# A nanobody against an ArsR family regulator

The target is a transcription regulator of the ArsR family, from Bacillales, and the chain used here may be just one domain of it. The binder is a nanobody.

Target sequence: MQDIFKAMADPTRREIISILIQQDLTVKEINKRINIPDSTLSHHLEILYRSGLVSKRRSGTFILYSASLSVLEEFIAFISLKFTKT

Starting nanobody: QVQLVESGGGLVQAGGSLRLSCAASGSAVSENSLGWYRQAPGKQRELVAAILKLGNLDYADSVKGRFTISRDNAKNTVYLQMNSLKPGDTAVYYCNLVSVRPLIVSDYWGQGTQVTVSS

A model of the two together, with the target as the first chain:
Amino acid sequence: MQDIFKAMADPTRREIISILIQQDLTVKEINKRINIPDSTLSHHLEILYRSGLVSKRRSGTFILYSASLSVLEEFIAFISLKFTKT
Amino acid sequence: QVQLVESGGGLVQAGGSLRLSCAASGSAVSENSLGWYRQAPGKQRELVAAILKLGNLDYADSVKGRFTISRDNAKNTVYLQMNSLKPGDTAVYYCNLVSVRPLIVSDYWGQGTQVTVSS
Repeated sequence: MQDIFKAMADPTRREIISILIQQDLTVKEINKRINIPDSTLSHHLEILYRSGLVSKRRSGTFILYSASLSVLEEFIAFISLKFTKT
Repeated sequence: QVQLVESGGGLVQAGGSLRLSCAASGSAVSENSLGWYRQAPGKQRELVAAILKLGNLDYADSVKGRFTISRDNAKNTVYLQMNSLKPGDTAVYYCNLVSVRPLIVSDYWGQGTQVTVSS
């Protein structure tokens, strides 16, 4: 859970998640929307991947990224259980 | 309709053990997150233990090492194993089921089961 909180703390990473909820995208396609240096985007995607908030798969010669809806739902359930019932 | 029924409460001496059960109907415990809460008279309700859909666990500091939350998907039931019980564990225990689909939160409560720990 701590890694998910750390990954969510950055506004660029939250925007990447919002984009990927709508559609699976390659790094190039993500950067058309975010428009940041490639090394910075790669760093953000690694943090998101290690946290479980995104997954990736090979599609031909490209890597496709996906938002992990199940991890997002678990994060929301944790917030609900921990903070909204006391 | 989602319904939760707690059972397994009762009177036990300090140092004893109880296992609480939360039997669910209308939704699968394997597809949801659940928590056990307790409330003693004059106290605020507190989260005791949680089991998240993907298997992550959370415990209140006051029960770590003594209580274990688990689920049995075949019986559609979540358990709270309570060991080394103390008088301070005396409370009504409630289970709660949280469903997040698709990113909409719904929650459901059981009726509660009394646990009384005598010294």

Residues are numbered sequentially along each chain, not by an antibody scheme. The site lies mainly along the target's last helix, from L69 to K82, and the tail that carries K85 and T86. It mixes nonpolar residues (L69, I76, A77, F78, L81) with the acidic E73 and E74 and the two lysines.

In the starting complex, the nanobody's CDR2 loop meets target E74 and F78, its CDR3 loop runs along the helix, and framework residues face target L81, K82 and K85. All structures and changes in binding described here are predictions, not measurements. Each trial makes one or two swaps in the baseline, the best design up to that point.

## Trial 1: V98→Y

In silico, the V98→Y variant's affinity declines relative to the baseline. Binder V98, in CDR3, rests against target A77 and L81, a compact nonpolar match. The tyrosine variant cannot be placed reliably on the target, perhaps because the ring needs more room than the helix leaves. Valine stays.

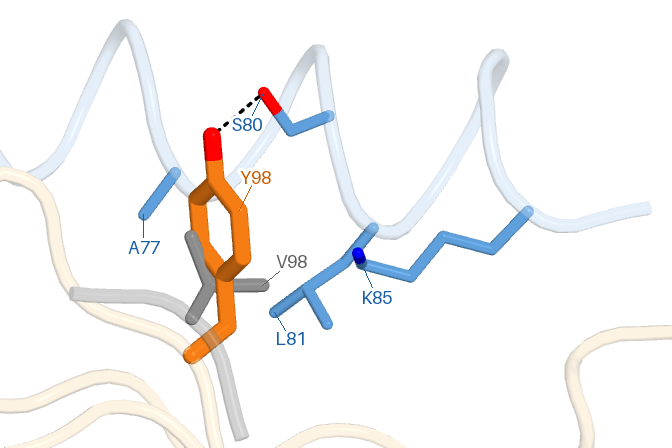
The V98→Y swap near target A77, S80, L81 and K85, with the old side chain gray, the new one orange and target residues blue. Throughout, dashed lines are the polar contacts of just the one model drawn; only those that persist from model to model count as bonds in the text.

## Trial 2: G35→R and D107→L

Together, G35→R and D107→L greatly weaken predicted affinity. Binder G35, in CDR1, only grazes target L81, while D107, in CDR3, forms a salt bridge with target K85. The variant has no dependable bound structure. Crowding by arginine and loss of the charge pair are both plausible causes, and neither swap is kept.

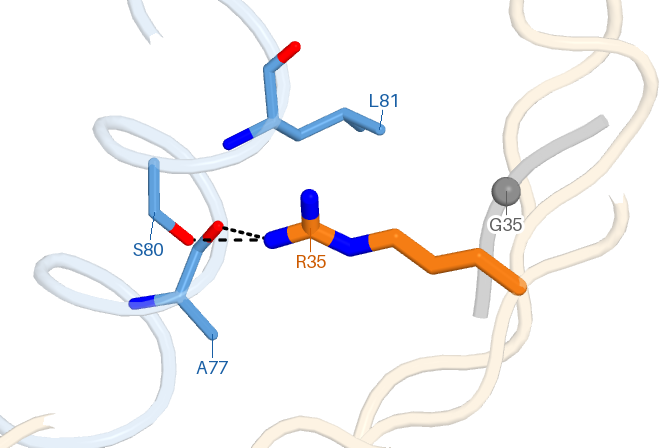
The G35→R swap beside target A77, S80 and L81.

## Trial 3: L34→F and R101→H

Set against the baseline, the variant with L34→F and R101→H is predicted to bind tighter. Before and after, binder position 34 in CDR1 hardly reaches target L81, and position 101 in CDR3 hardly reaches target E73.

The new contacts appear in CDR2, where binder L52 meets target A77 and the backbone of binder K53 hydrogen-bonds to target E74. This suggests an indirect effect on how the loops sit, though it cannot be assigned to either swap. Both enter the baseline.

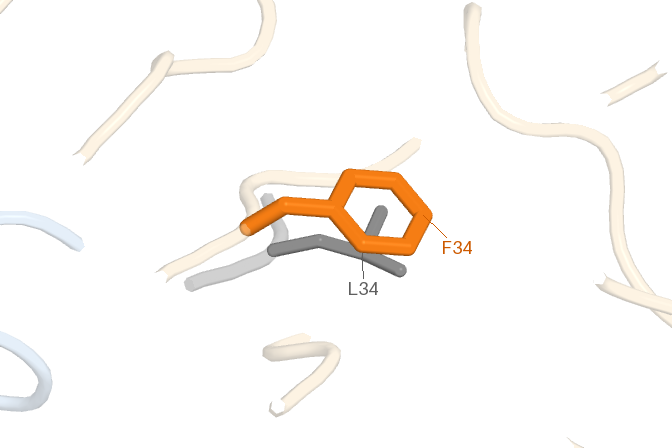
The L34→F swap, with no target residue near enough to be drawn.

## Trial 4: K53→S

When K53→S goes into the binder, computed affinity rises. The contacts do not explain the gain: this CDR2 position loses its backbone hydrogen bond to target E74 and now only brushes that residue, and binder L52 parts from target A77. A small polar side chain may simply suit the loop better. S53 is carried forward.

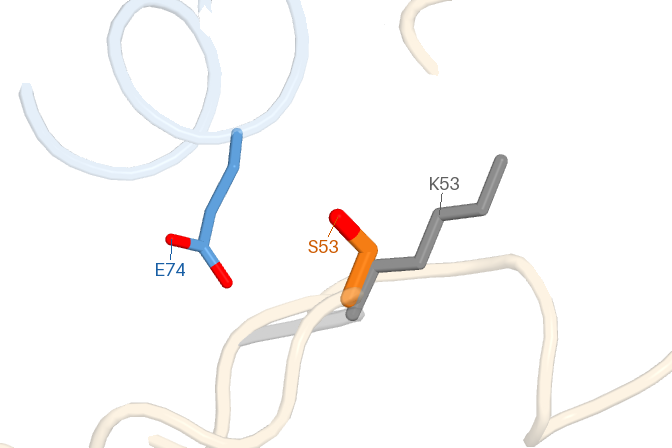
The K53→S swap next to target E74.

## Trial 5: A28→S and L103→F

With A28→S and L103→F, modelled affinity is on par with the baseline. Binder position 28, in CDR1, makes no lasting contact as either residue. In CDR3, L103 at this stage lies against target E73 and hydrogen-bonds to it through the binder backbone. Phenylalanine gives up that bond but spreads across target L69, L72, E73 and I76, so loss and gain may cancel. The baseline is unchanged.

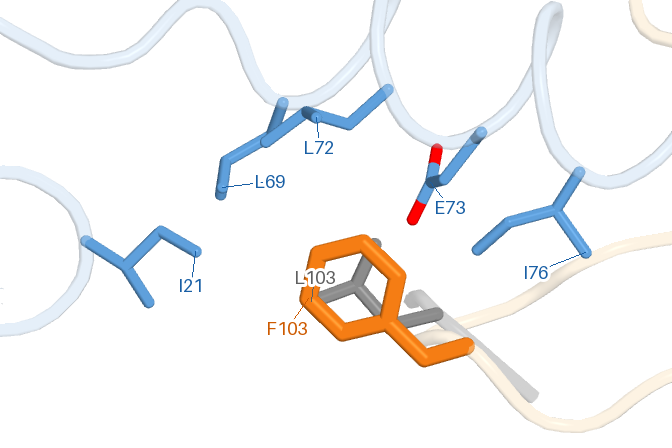
The L103→F swap among target I21, L69, L72, E73 and I76.

## Trial 6: A50→K

The A50→K swap sharply weakens predicted affinity. Binder A50, in CDR2, makes only glancing contact with target L81, and the lysine variant finds no convincing binding position. Little contact need not mean spare room: a long, charged side chain probably fits poorly against this nonpolar part of the helix. Alanine is retained.

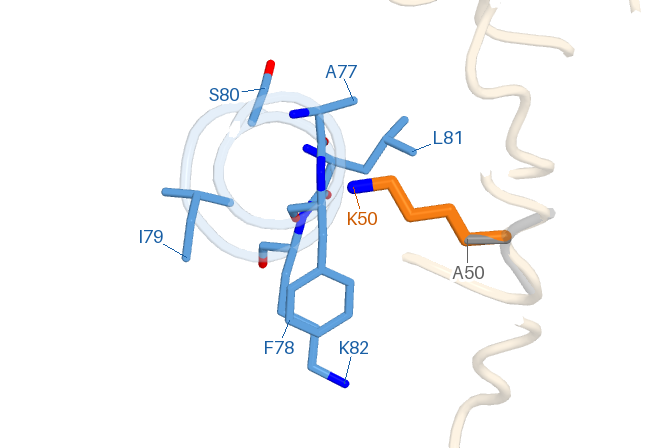
The A50→K variant laid onto the earlier design's pose, beside target residues A77 through K82.

## Trial 7: D107→F

Compared with the baseline, the D107→F variant is expected to bind far more weakly. Phenylalanine cannot replace the aspartate's salt bridge to target K85, and it settles against target S80 instead.

The loss spreads, as target K85 also parts from binder Y37 and loses its hydrogen bonds with binder R45 and N96. New contacts, from binder R45 and W109 to target T86 and from binder L47 to target L81, do not compensate. D107 appears to hold the lysine where several partners can reach it, and it stays.

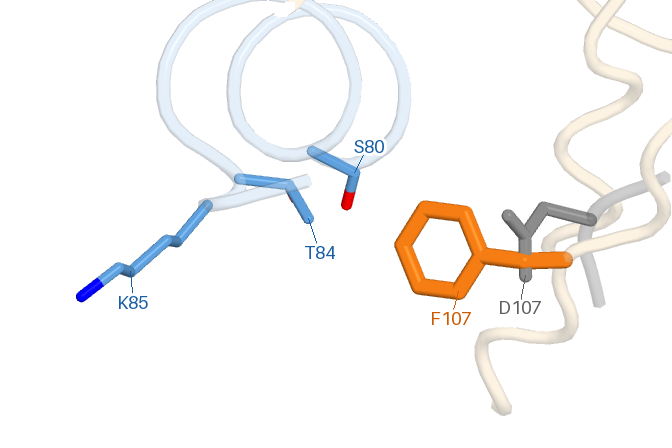
The D107→F swap with target S80, T84 and K85.

## Trial 8: H101→D and D107→L

With H101→D and D107→L in the binder, computed affinity falls steeply. Binder position 101 loses its faint contact with target E73, and L107 merely skims target S80 and T84. Target K85 again loses its salt bridge and its links to binder Y37, R45 and N96, while the framework picks up contacts with target T86 and L81.

The resemblance to trial 7 points to the missing D107, although a new acid near target E73 could contribute. Both swaps are dropped.

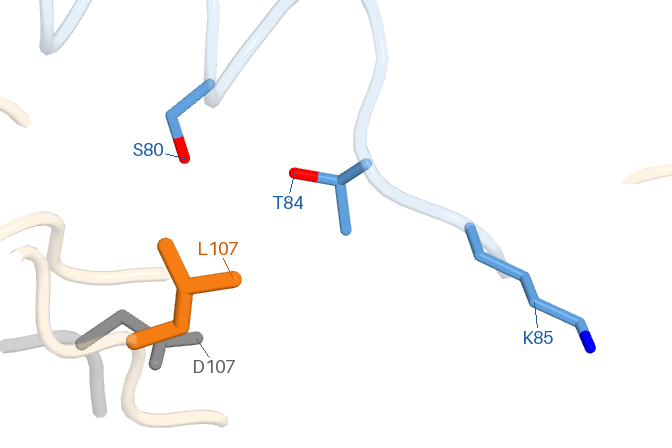
The D107→L swap with target S80, T84 and K85.

## Trial 9: L103→F

In silico, L103→F alone leaves affinity about level with the baseline. As in trial 5, the ring covers target L69, L72, E73 and I76, and the binder's backbone hydrogen bond to E73 disappears. Wider nonpolar contact seems to be an even trade for that bond. The baseline keeps leucine.

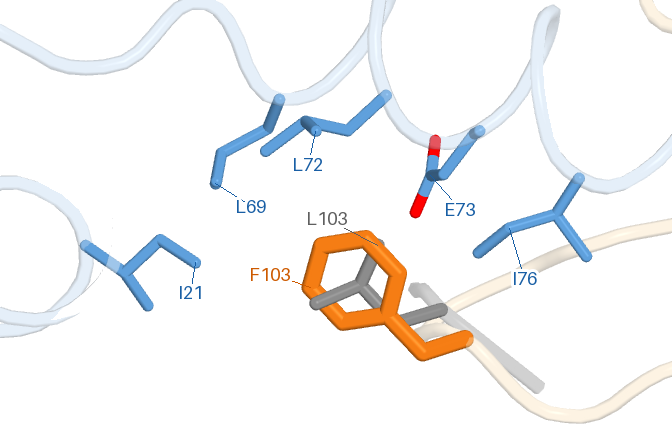
The lone L103→F swap facing target I21, L69, L72, E73 and I76.

## Trial 10: H101→R and D107→E

The pairing of H101→R with D107→E weakens predicted affinity. The contacts offer no clear reason, since binder E107 preserves the salt bridge to target K85 and R101, like histidine, scarcely meets target E73. The longer acid may hold the lysine less favorably, or restoring arginine may undo part of the gain in trial 3. Neither swap is adopted.

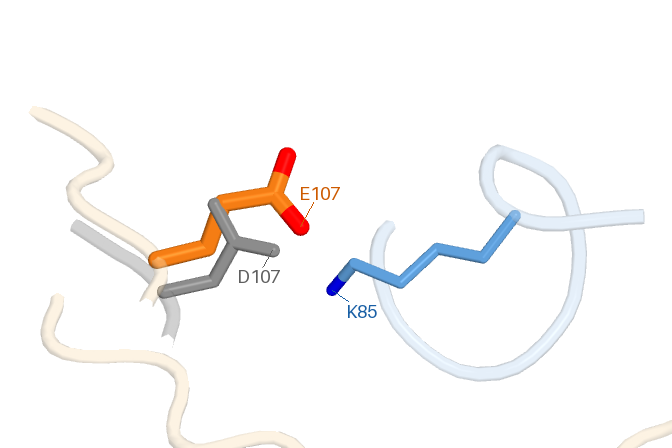
The D107→E swap beside target K85.

## Trial 11: D58→F

Against the baseline, the D58→F variant is predicted to bind more weakly. Binder D58, in CDR2, lies against target F78 and forms a salt bridge with target K82. Phenylalanine touches both residues, and binder L47 gains contact with target L81, but the charge pair is gone. That pair is apparently worth more than an aromatic neighbor for F78, and aspartate remains.

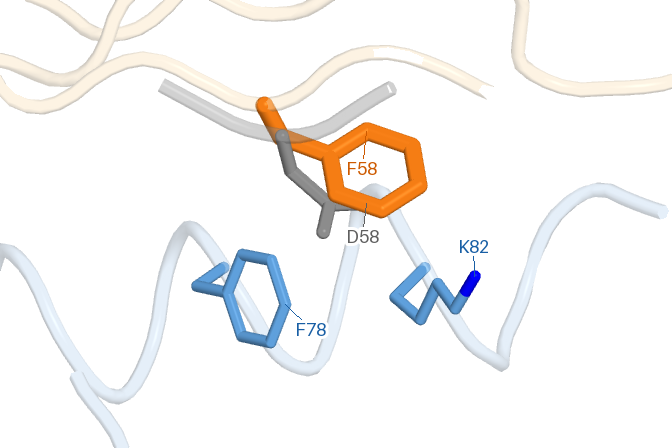
The D58→F swap near target F78 and K82.

## Trial 12: P102→R and L103→F

When P102→R and L103→F enter CDR3 together, modelled affinity rises. Binder P102 has only marginal contact with target E73, whereas R102 hydrogen-bonds to it through the binder backbone. Position 103 loses its own bond to E73, but its new ring covers target I21, L69, L72, E73 and I76.

Because L103→F alone makes little difference on the same baseline, the gain depends on P102→R, alone or in concert with the ring. Proline lacks a backbone NH, so replacing it plausibly lets the loop have both the hydrogen bond and the wider packing. Both swaps join the baseline.

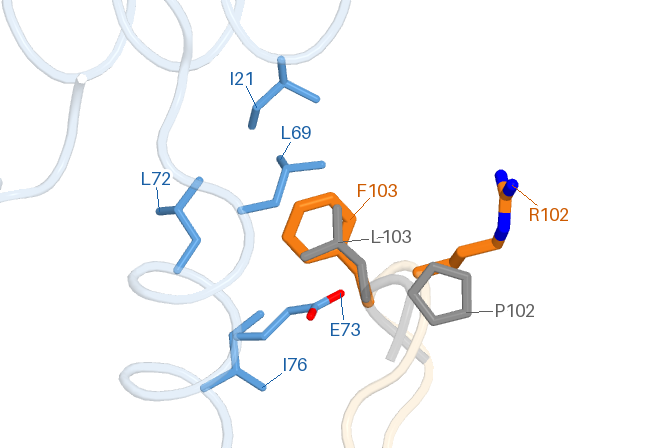
The P102→R and L103→F swaps with target I21, L69, L72, E73 and I76.

## Trial 13: N96→Q and V100→R

The computed affinity of the variant with N96→Q and V100→R drops far below the baseline. In CDR3, N96 hydrogen-bonds to target K85, and V100 nestles among target E73, I76 and A77. No trustworthy complex emerges for the variant. Arginine may be too large for the valine's niche, even with an acid nearby, or glutamine may disturb the contacts around K85. Both swaps are discarded.

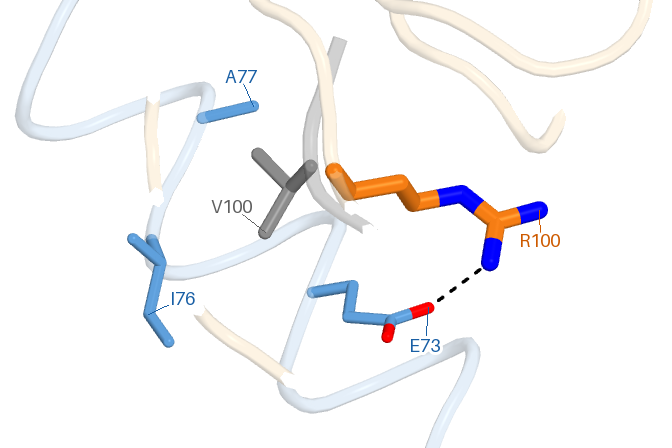
The V100→R swap against target E73, I76 and A77.

## Trial 14: L54→D

The L54→D swap lowers predicted affinity. Binder L54, in CDR2, covers target S70, V71 and E74. Aspartate keeps the backbone hydrogen bond to E74 but leaves S70 and V71, and it sets a negative charge close to the glutamate. Binder N56 also loses its hydrogen bond and packing with E74. Repulsion and lost nonpolar contact probably both count, and leucine stays.

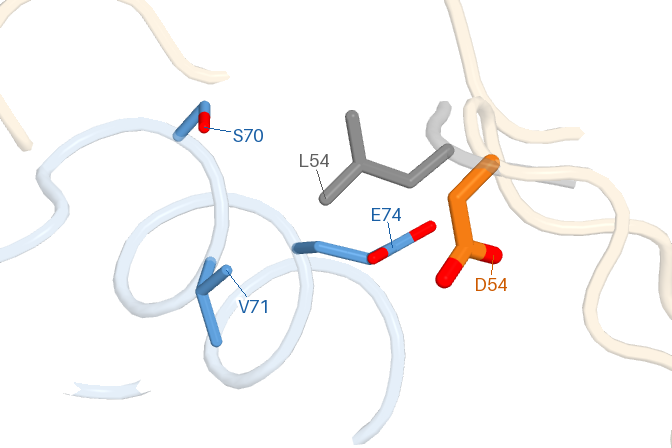
The L54→D swap beside target S70, V71 and E74.

## Trial 15: G35→W and F103→Y

Relative to the baseline, the variant with G35→W and F103→Y is expected to bind much more weakly. Its placement on the target is uncertain. Tryptophan adds great bulk where binder G35 just reaches target L81, and tyrosine brings a hydroxyl to the largely nonpolar patch under binder F103.

Both trials with a large residue at position 35 fare badly, which suggests limited room, but each includes a second swap. The baseline stands.

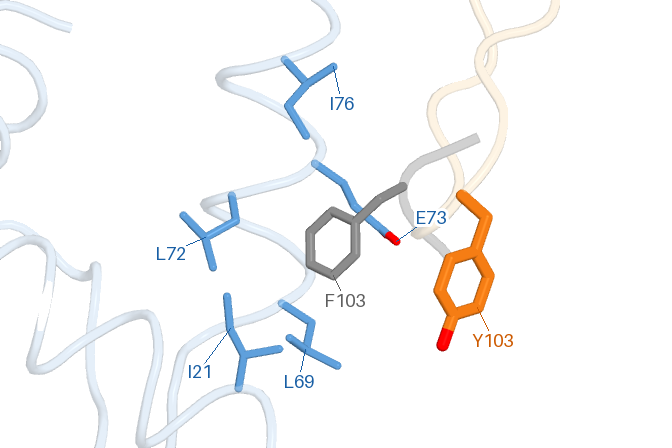
The F103→Y swap laid onto the earlier design's pose, with target I21, L69, L72, E73 and I76.

## Trial 16: S53→E

When S53→E is put into the binder, modelled affinity falls. Serine makes only light contact with target E74. Glutamate lies against it more fully but brings its charge close to target E73, and repulsion from this acidic stretch is a likely cost. Serine is kept.

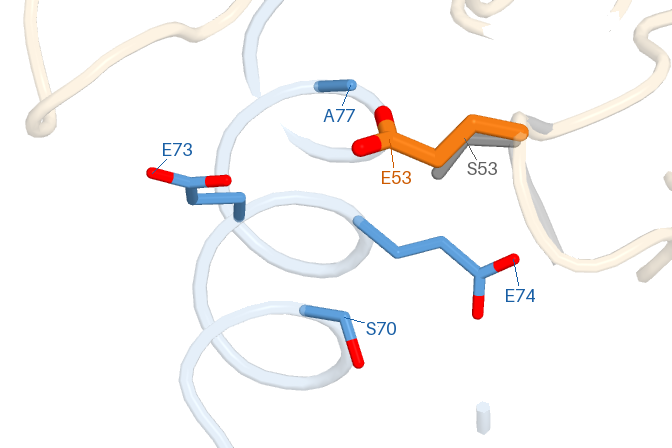
The S53→E swap near target S70, E73, E74 and A77.

## Trial 17: S53→I

In silico, the S53→I variant's affinity declines from the baseline. Isoleucine also makes fuller contact with target E74 than serine does, but it is uncharged, so repulsion cannot be the whole story here. Serine outperforms a basic, an acidic and a nonpolar residue, all larger, which suggests that small size is what matters. S53 remains.

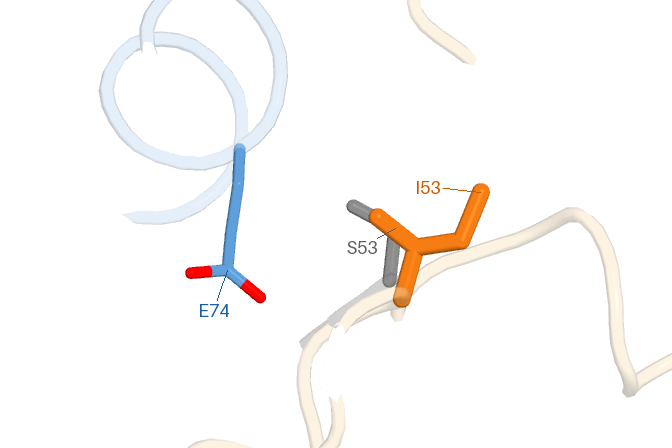
The S53→I swap next to target E74.

## Trial 18: S33→R and L52→E

Combined, S33→R and L52→E severely weaken predicted affinity. Binder S33, in CDR1, sits at the fringe of target A77 and L81, while L52, in CDR2, now contacts target M1, E74 and F78. The variant yields no reliable bound arrangement. Arginine may crowd the helix, and glutamate replaces a nonpolar contact with an acid near E74, but the two effects cannot be separated. Neither swap is kept.

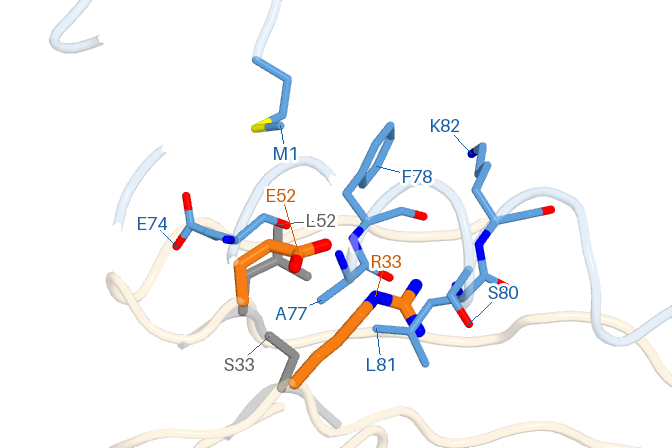
The S33→R and L52→E swaps laid onto the earlier design's pose, with target residues including M1, E74, A77, F78 and L81.

## The final design

The best design overall comes from trial 12 and carries L34→F, K53→S, R101→H, P102→R and L103→F. It is predicted to bind far better than the starting nanobody, and its interface is modelled with confidence.

Final nanobody: QVQLVESGGGLVQAGGSLRLSCAASGSAVSENSFGWYRQAPGKQRELVAAILSLGNLDYADSVKGRFTISRDNAKNTVYLQMNSLKPGDTAVYYCNLVSVHRFIVSDYWGQGTQVTVSS

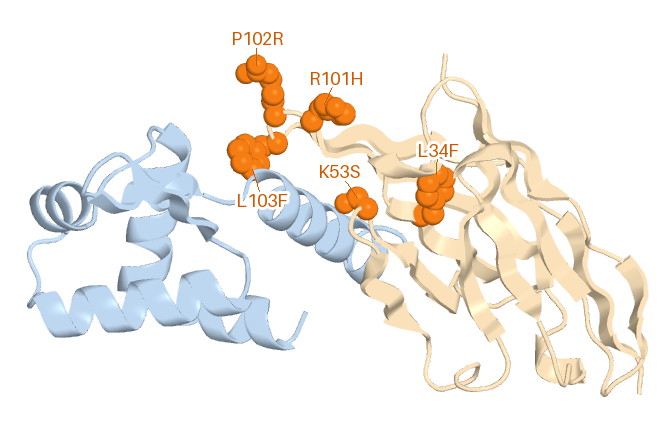
The whole final complex, with the target pale blue, the binder pale orange and the side chains that differ from the start as orange spheres.

## What this target wants from a binder

At the basic end of the site, the predictions favor an aspartate for each lysine. Binder D58 pairs with target K82, and binder D107 pairs with target K85, supported by binder Y37, R45, N96 and W109. Nonpolar replacements for these acids lower predicted affinity, most sharply at position 107.

Along the helix, the favored side chains are nonpolar and sized to fit: valines at binder positions 98 and 100, and leucines at 52 and 54. Binder F103 covers the patch around target L69, L72 and I76, but comes with a predicted gain only alongside R102. The target's acids are met by hydrogen bonds, E73 from the backbone of binder R102, and E74 from binder N56 and the backbone of L54. At the binder's margins, the predictions prefer a small serine at 53, and F34 with H101 as a pair.

The predictions argue against acids at binder positions 53 and 54, close to target E73 and E74, and against tyrosine at 98 or lysine at 50. Less certainly, since the evidence comes from paired swaps, they also disfavor an acid at 52 and large side chains at 33, 35 and 100.